# Nanobody mutations against nucleoside 2-deoxyribosyltransferase

Target, nucleoside 2-deoxyribosyltransferase: MERSMILYLSGPITGVDNYQEIFRTARGRLAAMGYKVINPAEMIGVLHEGASYEDFLDIDLALLAKADVLVQLPDWEGSRGANRELGFALGTDKIVVSLDSLLGGGDDHGPAGDL

Starting nanobody, numbered sequentially along the chain: QVQLVESGGGLVQAGGSLRLSCAASGSGYRIYMMGWYRQAPGKQRELVAVIHYNGLIQYADSVEGRSTISSDNAKNTVYLQLSSLKPEDTAVYYCNALRRPRRGGIQAESYWGQGTQVTVSS

Computed backbone of the complex, before any changes:
Amino acid sequence: MERSMILYLSGPITGVDNYQEIFRTARGRLAAMGYKVINPAEMIGVLHEGASYEDFLDIDLALLAKADVLVQLPDWEGSRGANRELGFALGTDKIVVSLDSLLGGGDDHGPAGDL
Amino acid sequence: QVQLVESGGGLVQAGGSLRLSCAASGSGYRIYMMGWYRQAPGKQRELVAVIHYNGLIQYADSVEGRSTISSDNAKNTVYLQLSSLKPEDTAVYYCNALRRPRRGGIQAESYWGQGTQVTVSS
Repeated sequence: MERSMILYLSGPITGVDNYQEIFRTARGRLAAMGYKVINPAEMIGVLHEGASYEDFLDIDLALLAKADVLVQLPDWEGSRGANRELGFALGTDKIVVSLDSLLGGGDDHGPAGDL
Repeated sequence: QVQLVESGGGLVQAGGSLRLSCAASGSGYRIYMMGWYRQAPGKQRELVAVIHYNGLIQYADSVEGRSTISSDNAKNTVYLQLSSLKPEDTAVYYCNALRRPRRGGIQAESYWGQGTQVTVSS
């Protein structure tokens, strides 16, 4: 059956003042290429004011469960949330790929750029 | 390392058809996904069609109903049949593959072909 492949953005949020813009920009770039993207940073306001960190994590993992590809944003290595998402993605056999690899910035076209 | 060899591009009149092929060398490595993207002058590269190793297929809206992607997993090759071609389909068509990481790796590796030109004349 044909369906859209779903990408999920994973990256640091805690301690990053402009994380919403970082995630929004990444989504915009991928959407311009034609990808369907779940941006968890857009879901921050979905829960009630008393929601815990674990409540947000549960929602994020439920969103990730619906995705086919985990896309790692820059600086994900130090993020506890991003590493938990990575563990989930590996445990559920999802494709894990960097944003730069999908955008083509790491593998330029032509013989000189294939290195 | 994976290398992608594209073929099948060329000049075709509007309403015509082309079949593009992309073969991945290094077949000892498992490919998660292969697909086709295109880039017209002055535009950003866009998805045309992708096929996942589990058989999931996605088409761009602009080619839905006018394209068919298929794979021959034994040859690590994907094909894109384009039909009812329009001048706006003129672009360089690139093959992409996401390869499963080697033992101990985490991230899939993305590989791009050199591209094959498709030109649709009116």

All structures and binding changes here were predicted by a computational model, and none was measured.

## 1. L98H and Q107T

The first candidate, with L98H and Q107T in CDR3, was predicted to bind more tightly and became the incumbent. L98 had only grazed the target, whereas H98 packed against target V97 and S101 and hydrogen-bonded to S101. T107 kept the glutamine's hydrogen bond to target Q72 and added packing on V97 and S98. Both residues seemed to suit this partly polar surface, but they came together and the pose shifted, so neither could be credited alone.

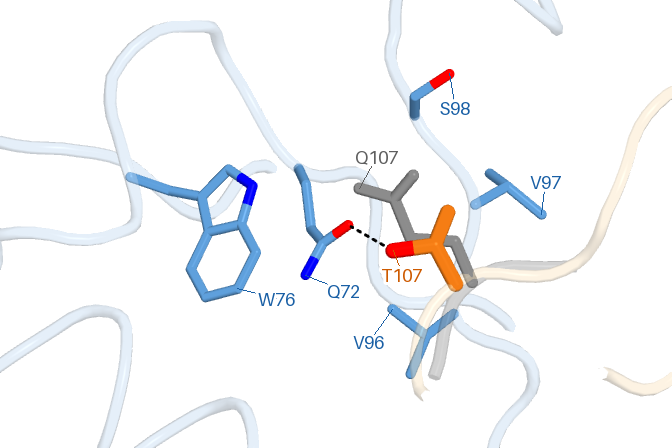
Q107T near target Q72, V97 and S98, with the old side chain gray, the new one orange and target residues blue. In every panel, a dashed line is a polar contact in that particular model; the text goes by what most predictions agree on, which may be fewer bonds.

## 2. Y32L, I57T and Q58N

Computed binding went up with Y32L in CDR1 and I57T and Q58N in CDR2, and all three were carried forward. L32 packed on target I95, as the tyrosine had. Where I57 had made little contact, T57 formed a backbone-to-backbone hydrogen bond with target M5. Q58 had reached toward target G34, Y35 and K36, while the shorter N58 bonded to the M5 backbone and packed on M5 and Y35. Closer pairing with the target's N-terminal stretch probably helped.

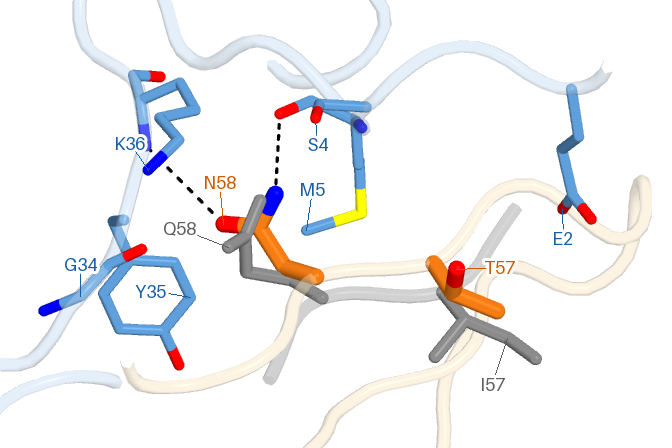
Q58N and I57T beside target E2, M5, G34 and Y35.

## 3. M33S, V50R and A108I

The calculation strongly disfavored M33S, V50R and A108I, and the incumbent stayed. In the incumbent, nanobody M33 and V50 packed on target M5, and A108 paired its backbone with target V96. The candidate could not be placed reliably on the target. Surrounding a hydrophobic methionine with a small serine and a charged arginine may have been costly, as may the bulk at 108.

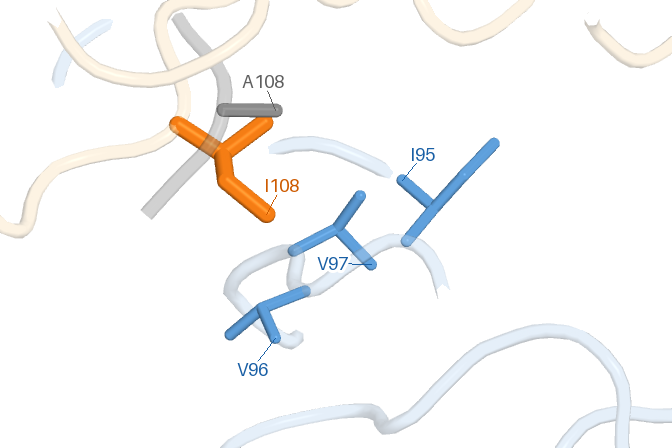
A108I, laid onto the earlier design's pose, beside target I95, V96 and V97.

## 4. M33F and S110Q

M33F with S110Q was predicted to be deleterious. F33 extended the methionine's packing from target M5 to I95 and L102. Q110 still touched target S101 but lacked the serine's hydrogen bond to D108, and nanobody T57 lost its backbone bond to M5. The added hydrophobic contact apparently did not offset these losses.

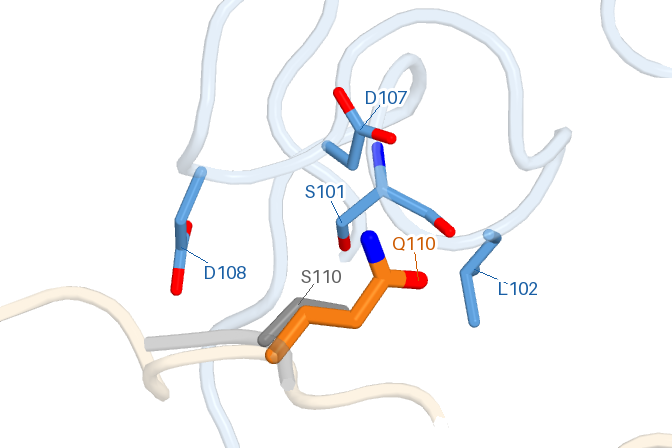
S110Q near target S101, L102 and D108.

## 5. V50Y, H98N and S110T

Computed binding fell sharply with V50Y, H98N and S110T. Y50 still packed on target M5, but N98 gave up the histidine's hydrogen bond to S101 and most of its packing. T110 kept contact with target S101 without bonding to D108. A weaker hold around S101 was a plausible cause, though the large tyrosine may also have mattered.

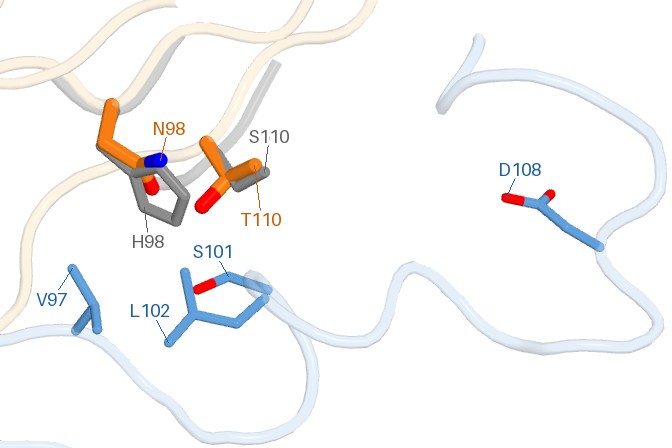
S110T and H98N around target V97, S101 and D108.

## 6. G55I and N58R

The candidate with G55I and N58R in CDR2 was predicted to bind far more weakly. G55 had only brushed target E2, while N58 had bonded to the M5 backbone, and the new complex had no dependable pose. Replacing glycine may have strained the loop, or arginine may have been too long for the asparagine's site.

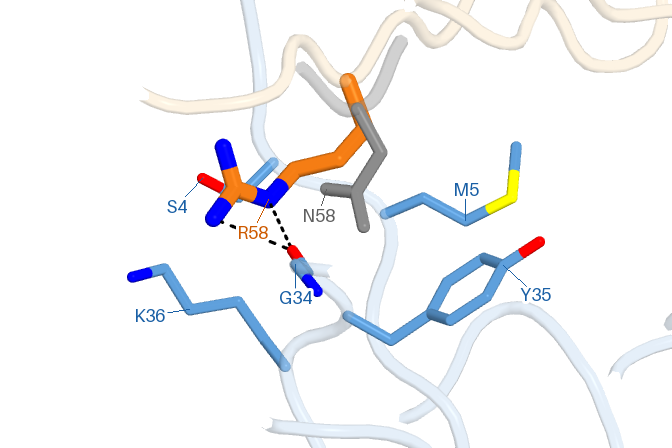
N58R near target S4, M5, G34, Y35 and K36.

## 7. T107N

T107N was disfavored by the calculation. Asparagine preserved the hydrogen bond to target Q72 but lost the packing on V97 and S98. This single mutation suggested that threonine's compact, methyl-bearing branch mattered in addition to its hydroxyl.

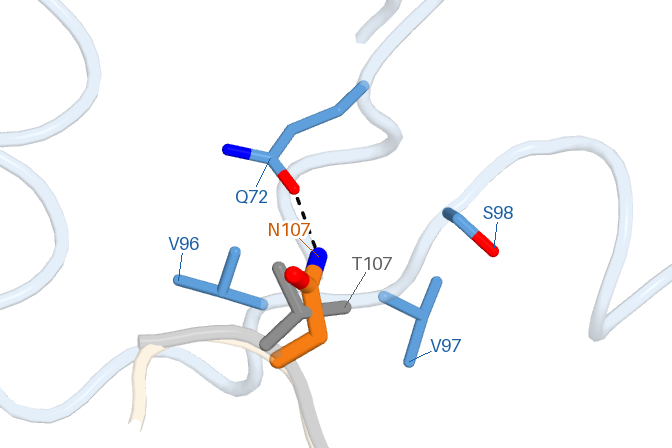
T107N beside target Q72, V96, V97 and S98.

## 8. Y111N

With Y111N in CDR3, computed binding went down. Neither residue held a steady contact with the target, and contacts were actually gained elsewhere, with target D93, I95 and L90. The contacts therefore did not explain the result.

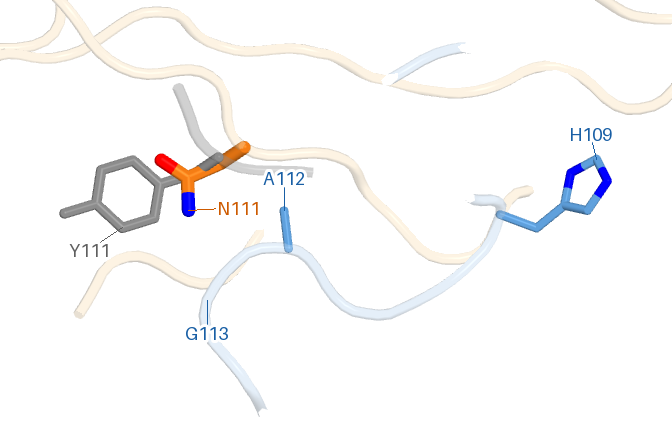
Y111N with target H109, A112 and G113.

## 9. N54D

N54D in CDR2 was predicted to weaken binding. Neither side chain touched the target consistently. Target D68 lay nearby, so repulsion between the aspartates was a possible explanation.

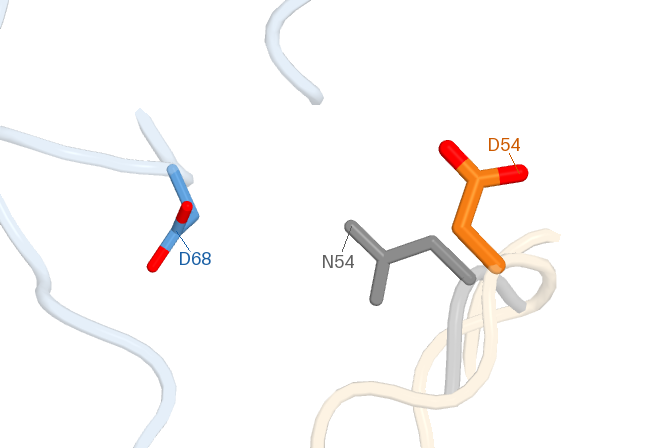
N54D with target D68.

## 10. T107I, E109Q and S110A

Together, T107I, E109Q and S110A were predicted to be highly deleterious. I107 packed more broadly than threonine, adding target W76 and V96, but could not hydrogen-bond to Q72. A110 lost the bond to target D108 and scarcely reached S101, while nanobody position 109 had no steady contact in either form. Trading polar bonds for hydrophobic surface seemed a poor exchange here.

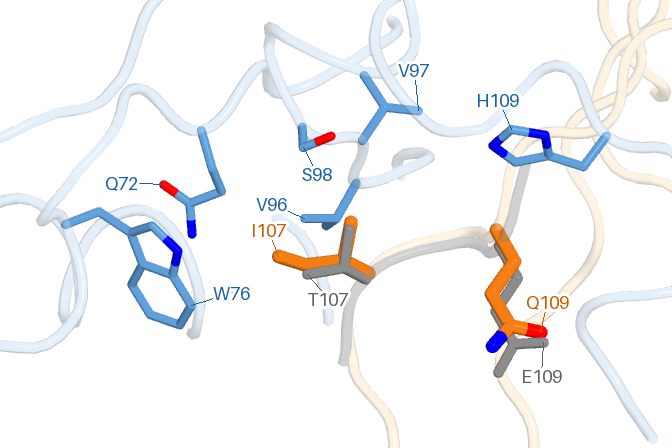
T107I and E109Q with target Q72, W76, V97 and H109.

## 11. L56A

L56A in CDR2 was predicted to be beneficial, and this candidate became the incumbent. Alanine kept the leucine's packing on target R3 and M5 but no longer touched D68. Nanobody N54 now hydrogen-bonded to D68, and T57 gained packing on target E2 and a backbone bond with R3. Removing bulk probably let the neighboring residues settle closer and gave the aspartate a polar partner.

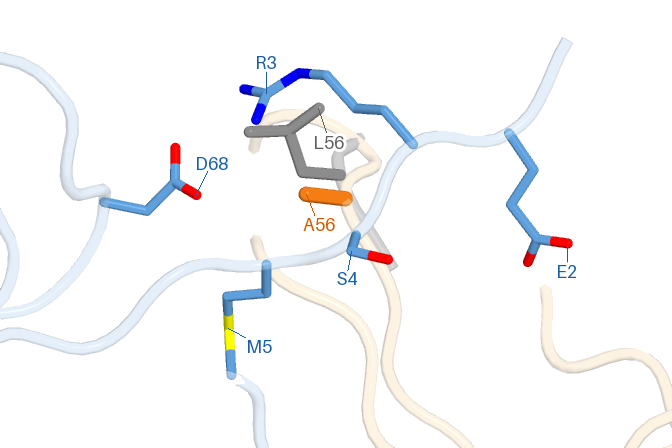
L56A beside target E2, R3, M5 and D68.

## 12. A108G and S110Y

The candidate carrying A108G and S110Y was predicted to bind more weakly. Y110 packed on target S101 and bonded to D108, whereas S110 only grazed S101 in the new incumbent. However, G108 lost the backbone pairing with target V96, perhaps because glycine is so flexible. Hydrogen bonds from nanobody Y37 to target Y35 and from N58 to target M5 also disappeared.

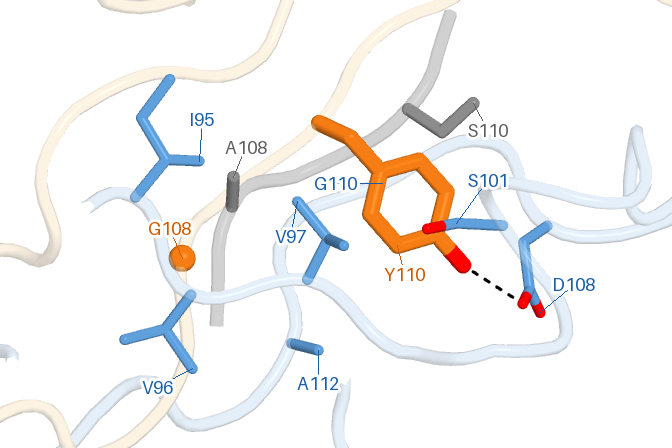
S110Y and A108G near target V96, S101 and D108.

## 13. H98S and S110D

H98S with S110D was strongly disfavored by the calculation. The small serine at 98 lost the histidine's contacts with target V97 and S101. D110 supplied its own hydrogen bond to S101, apparently a poor substitute. As with H98N, a large predicted loss accompanied removal of the ring, although neither mutation was tested alone.

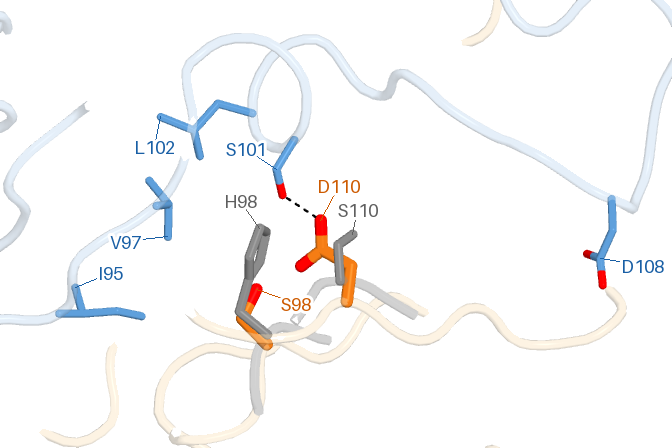
H98S and S110D around target I95, V97 and S101.

## 14. N58Y and Y111R

Computed binding dropped steeply with N58Y and Y111R. Y58 packed on target R3, S4, M5 and D68 but lacked the asparagine's bond to the M5 backbone, and R111, like Y111, found no steady partner. The pose shifted, and nanobody M33 came away from M5. The aromatic ring at 58 may have been too large for the earlier arrangement.

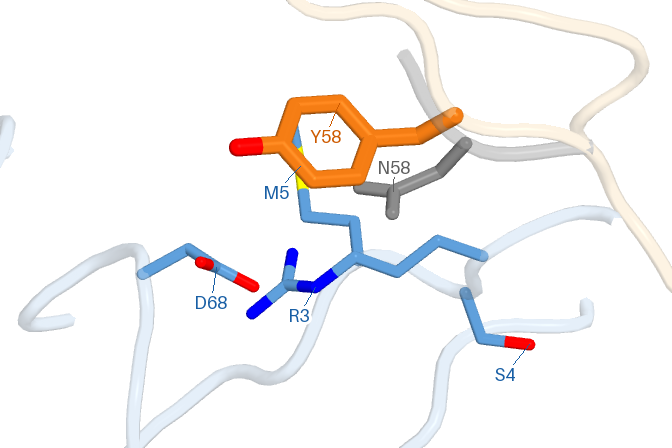
N58Y, with the old nanobody laid onto the new pose, beside target R3, S4, M5 and D68.

## 15. L32I, T57I and S110I

The combination of L32I, T57I and S110I was predicted to be neutral, so the incumbent was kept. I32 still packed on target I95. I57 lost the threonine's hydrogen bond to target E2 but retained backbone pairing with R3 and M5, and I110 gained packing on target S101 and a backbone bond with H109. Gains may have balanced losses, or the backbone at 57 may have mattered more than its side chain.

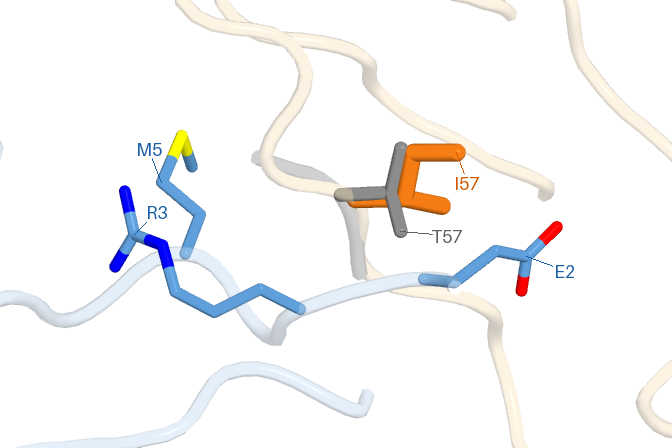
T57I beside target E2, R3 and M5.

## 16. I106L

I106L in CDR3 left computed binding essentially unchanged and was not adopted. Isoleucine had packed on target L86, and leucine packed on L90 instead. One hydrophobic contact appeared to serve about as well as the other.

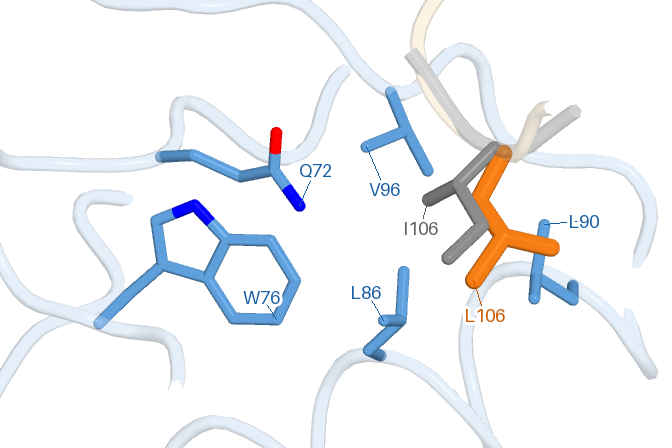
I106L near target W76, L86 and L90.

## 17. N54G, N58L and Y111R

N54G, N58L and Y111R were predicted to make binding much weaker. G54 could not keep the hydrogen bond to target D68. L58 packed on target M5, G34 and Y35, but its nonpolar side chain could not bond to the M5 backbone. R111 gained contact with target L115, which seemingly did not make up for the missing CDR2 bonds.

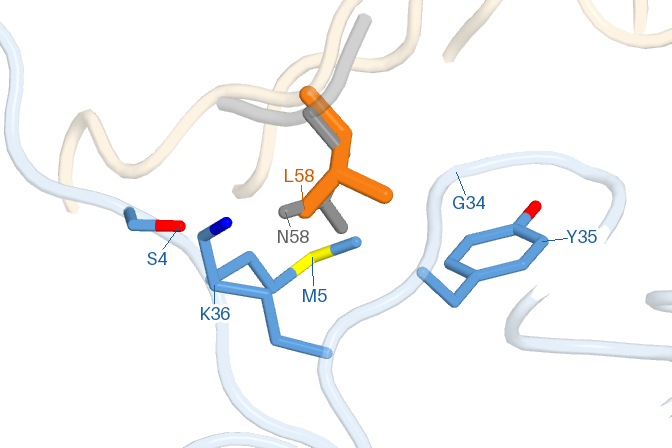
N58L beside target M5, G34 and Y35.

## 18. N58Q

The calculation disfavored N58Q, which restored the starting residue. Longer by one methylene, glutamine left target M5, bonded to the G34 backbone and packed on G34, Y35 and K36. This isolated reversal suggested that the reach of the amide mattered, and that Q58N had contributed to the second candidate's predicted gain.

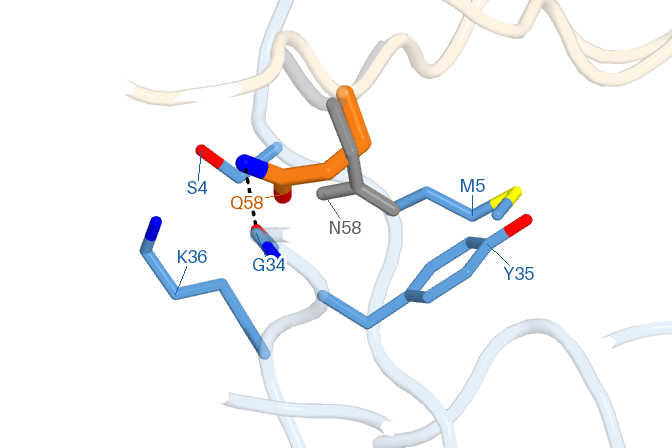
N58Q near target M5, G34, Y35 and K36.

## What the predictions favor against this target

The best design was candidate 11, carrying Y32L, L56A, I57T, Q58N, L98H and Q107T. It was predicted to bind far more tightly than the starting nanobody, with a confidently modelled interface.

Final nanobody: QVQLVESGGGLVQAGGSLRLSCAASGSGYRILMMGWYRQAPGKQRELVAVIHYNGATNYADSVEGRSTISSDNAKNTVYLQLSSLKPEDTAVYYCNAHRRPRRGGITAESYWGQGTQVTVSS

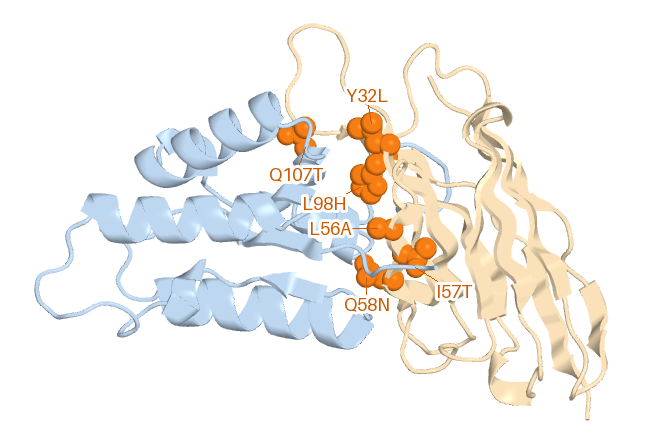
The final complex, with the target pale blue, the nanobody pale orange and the side chains that differ from the start as orange spheres.

In CDR2, the predictions favored a close fit to the target's N-terminus: a small alanine at 56, backbone pairing from 57 to target R3 and M5, and asparagine at 58 bonding to the M5 backbone. An uncharged amide at 54 suited target D68. Nanobody M33, V50 and H52 packed around target M5, while framework Y37 and L47 covered target M33 and Y35.

In CDR3, they favored histidine at 98 against target V97 and S101, threonine at 107 to bond with target Q72 while packing on V97 and S98, and alanine at 108 pairing with target V96. Either leucine or isoleucine appeared acceptable at 32 and 106, facing the target's hydrophobic side chains.

The mutations to avoid on these predictions were longer or nonpolar residues at 58, aspartate at 54, smaller residues at 98, and any at 107 that gave up either the hydrogen bond or the packing. Y111 also seemed worth keeping despite its lack of steady contact. Some of these preferences rested only on combined mutations, but broader packing repeatedly failed to raise computed binding when well-placed hydrogen bonds were lost.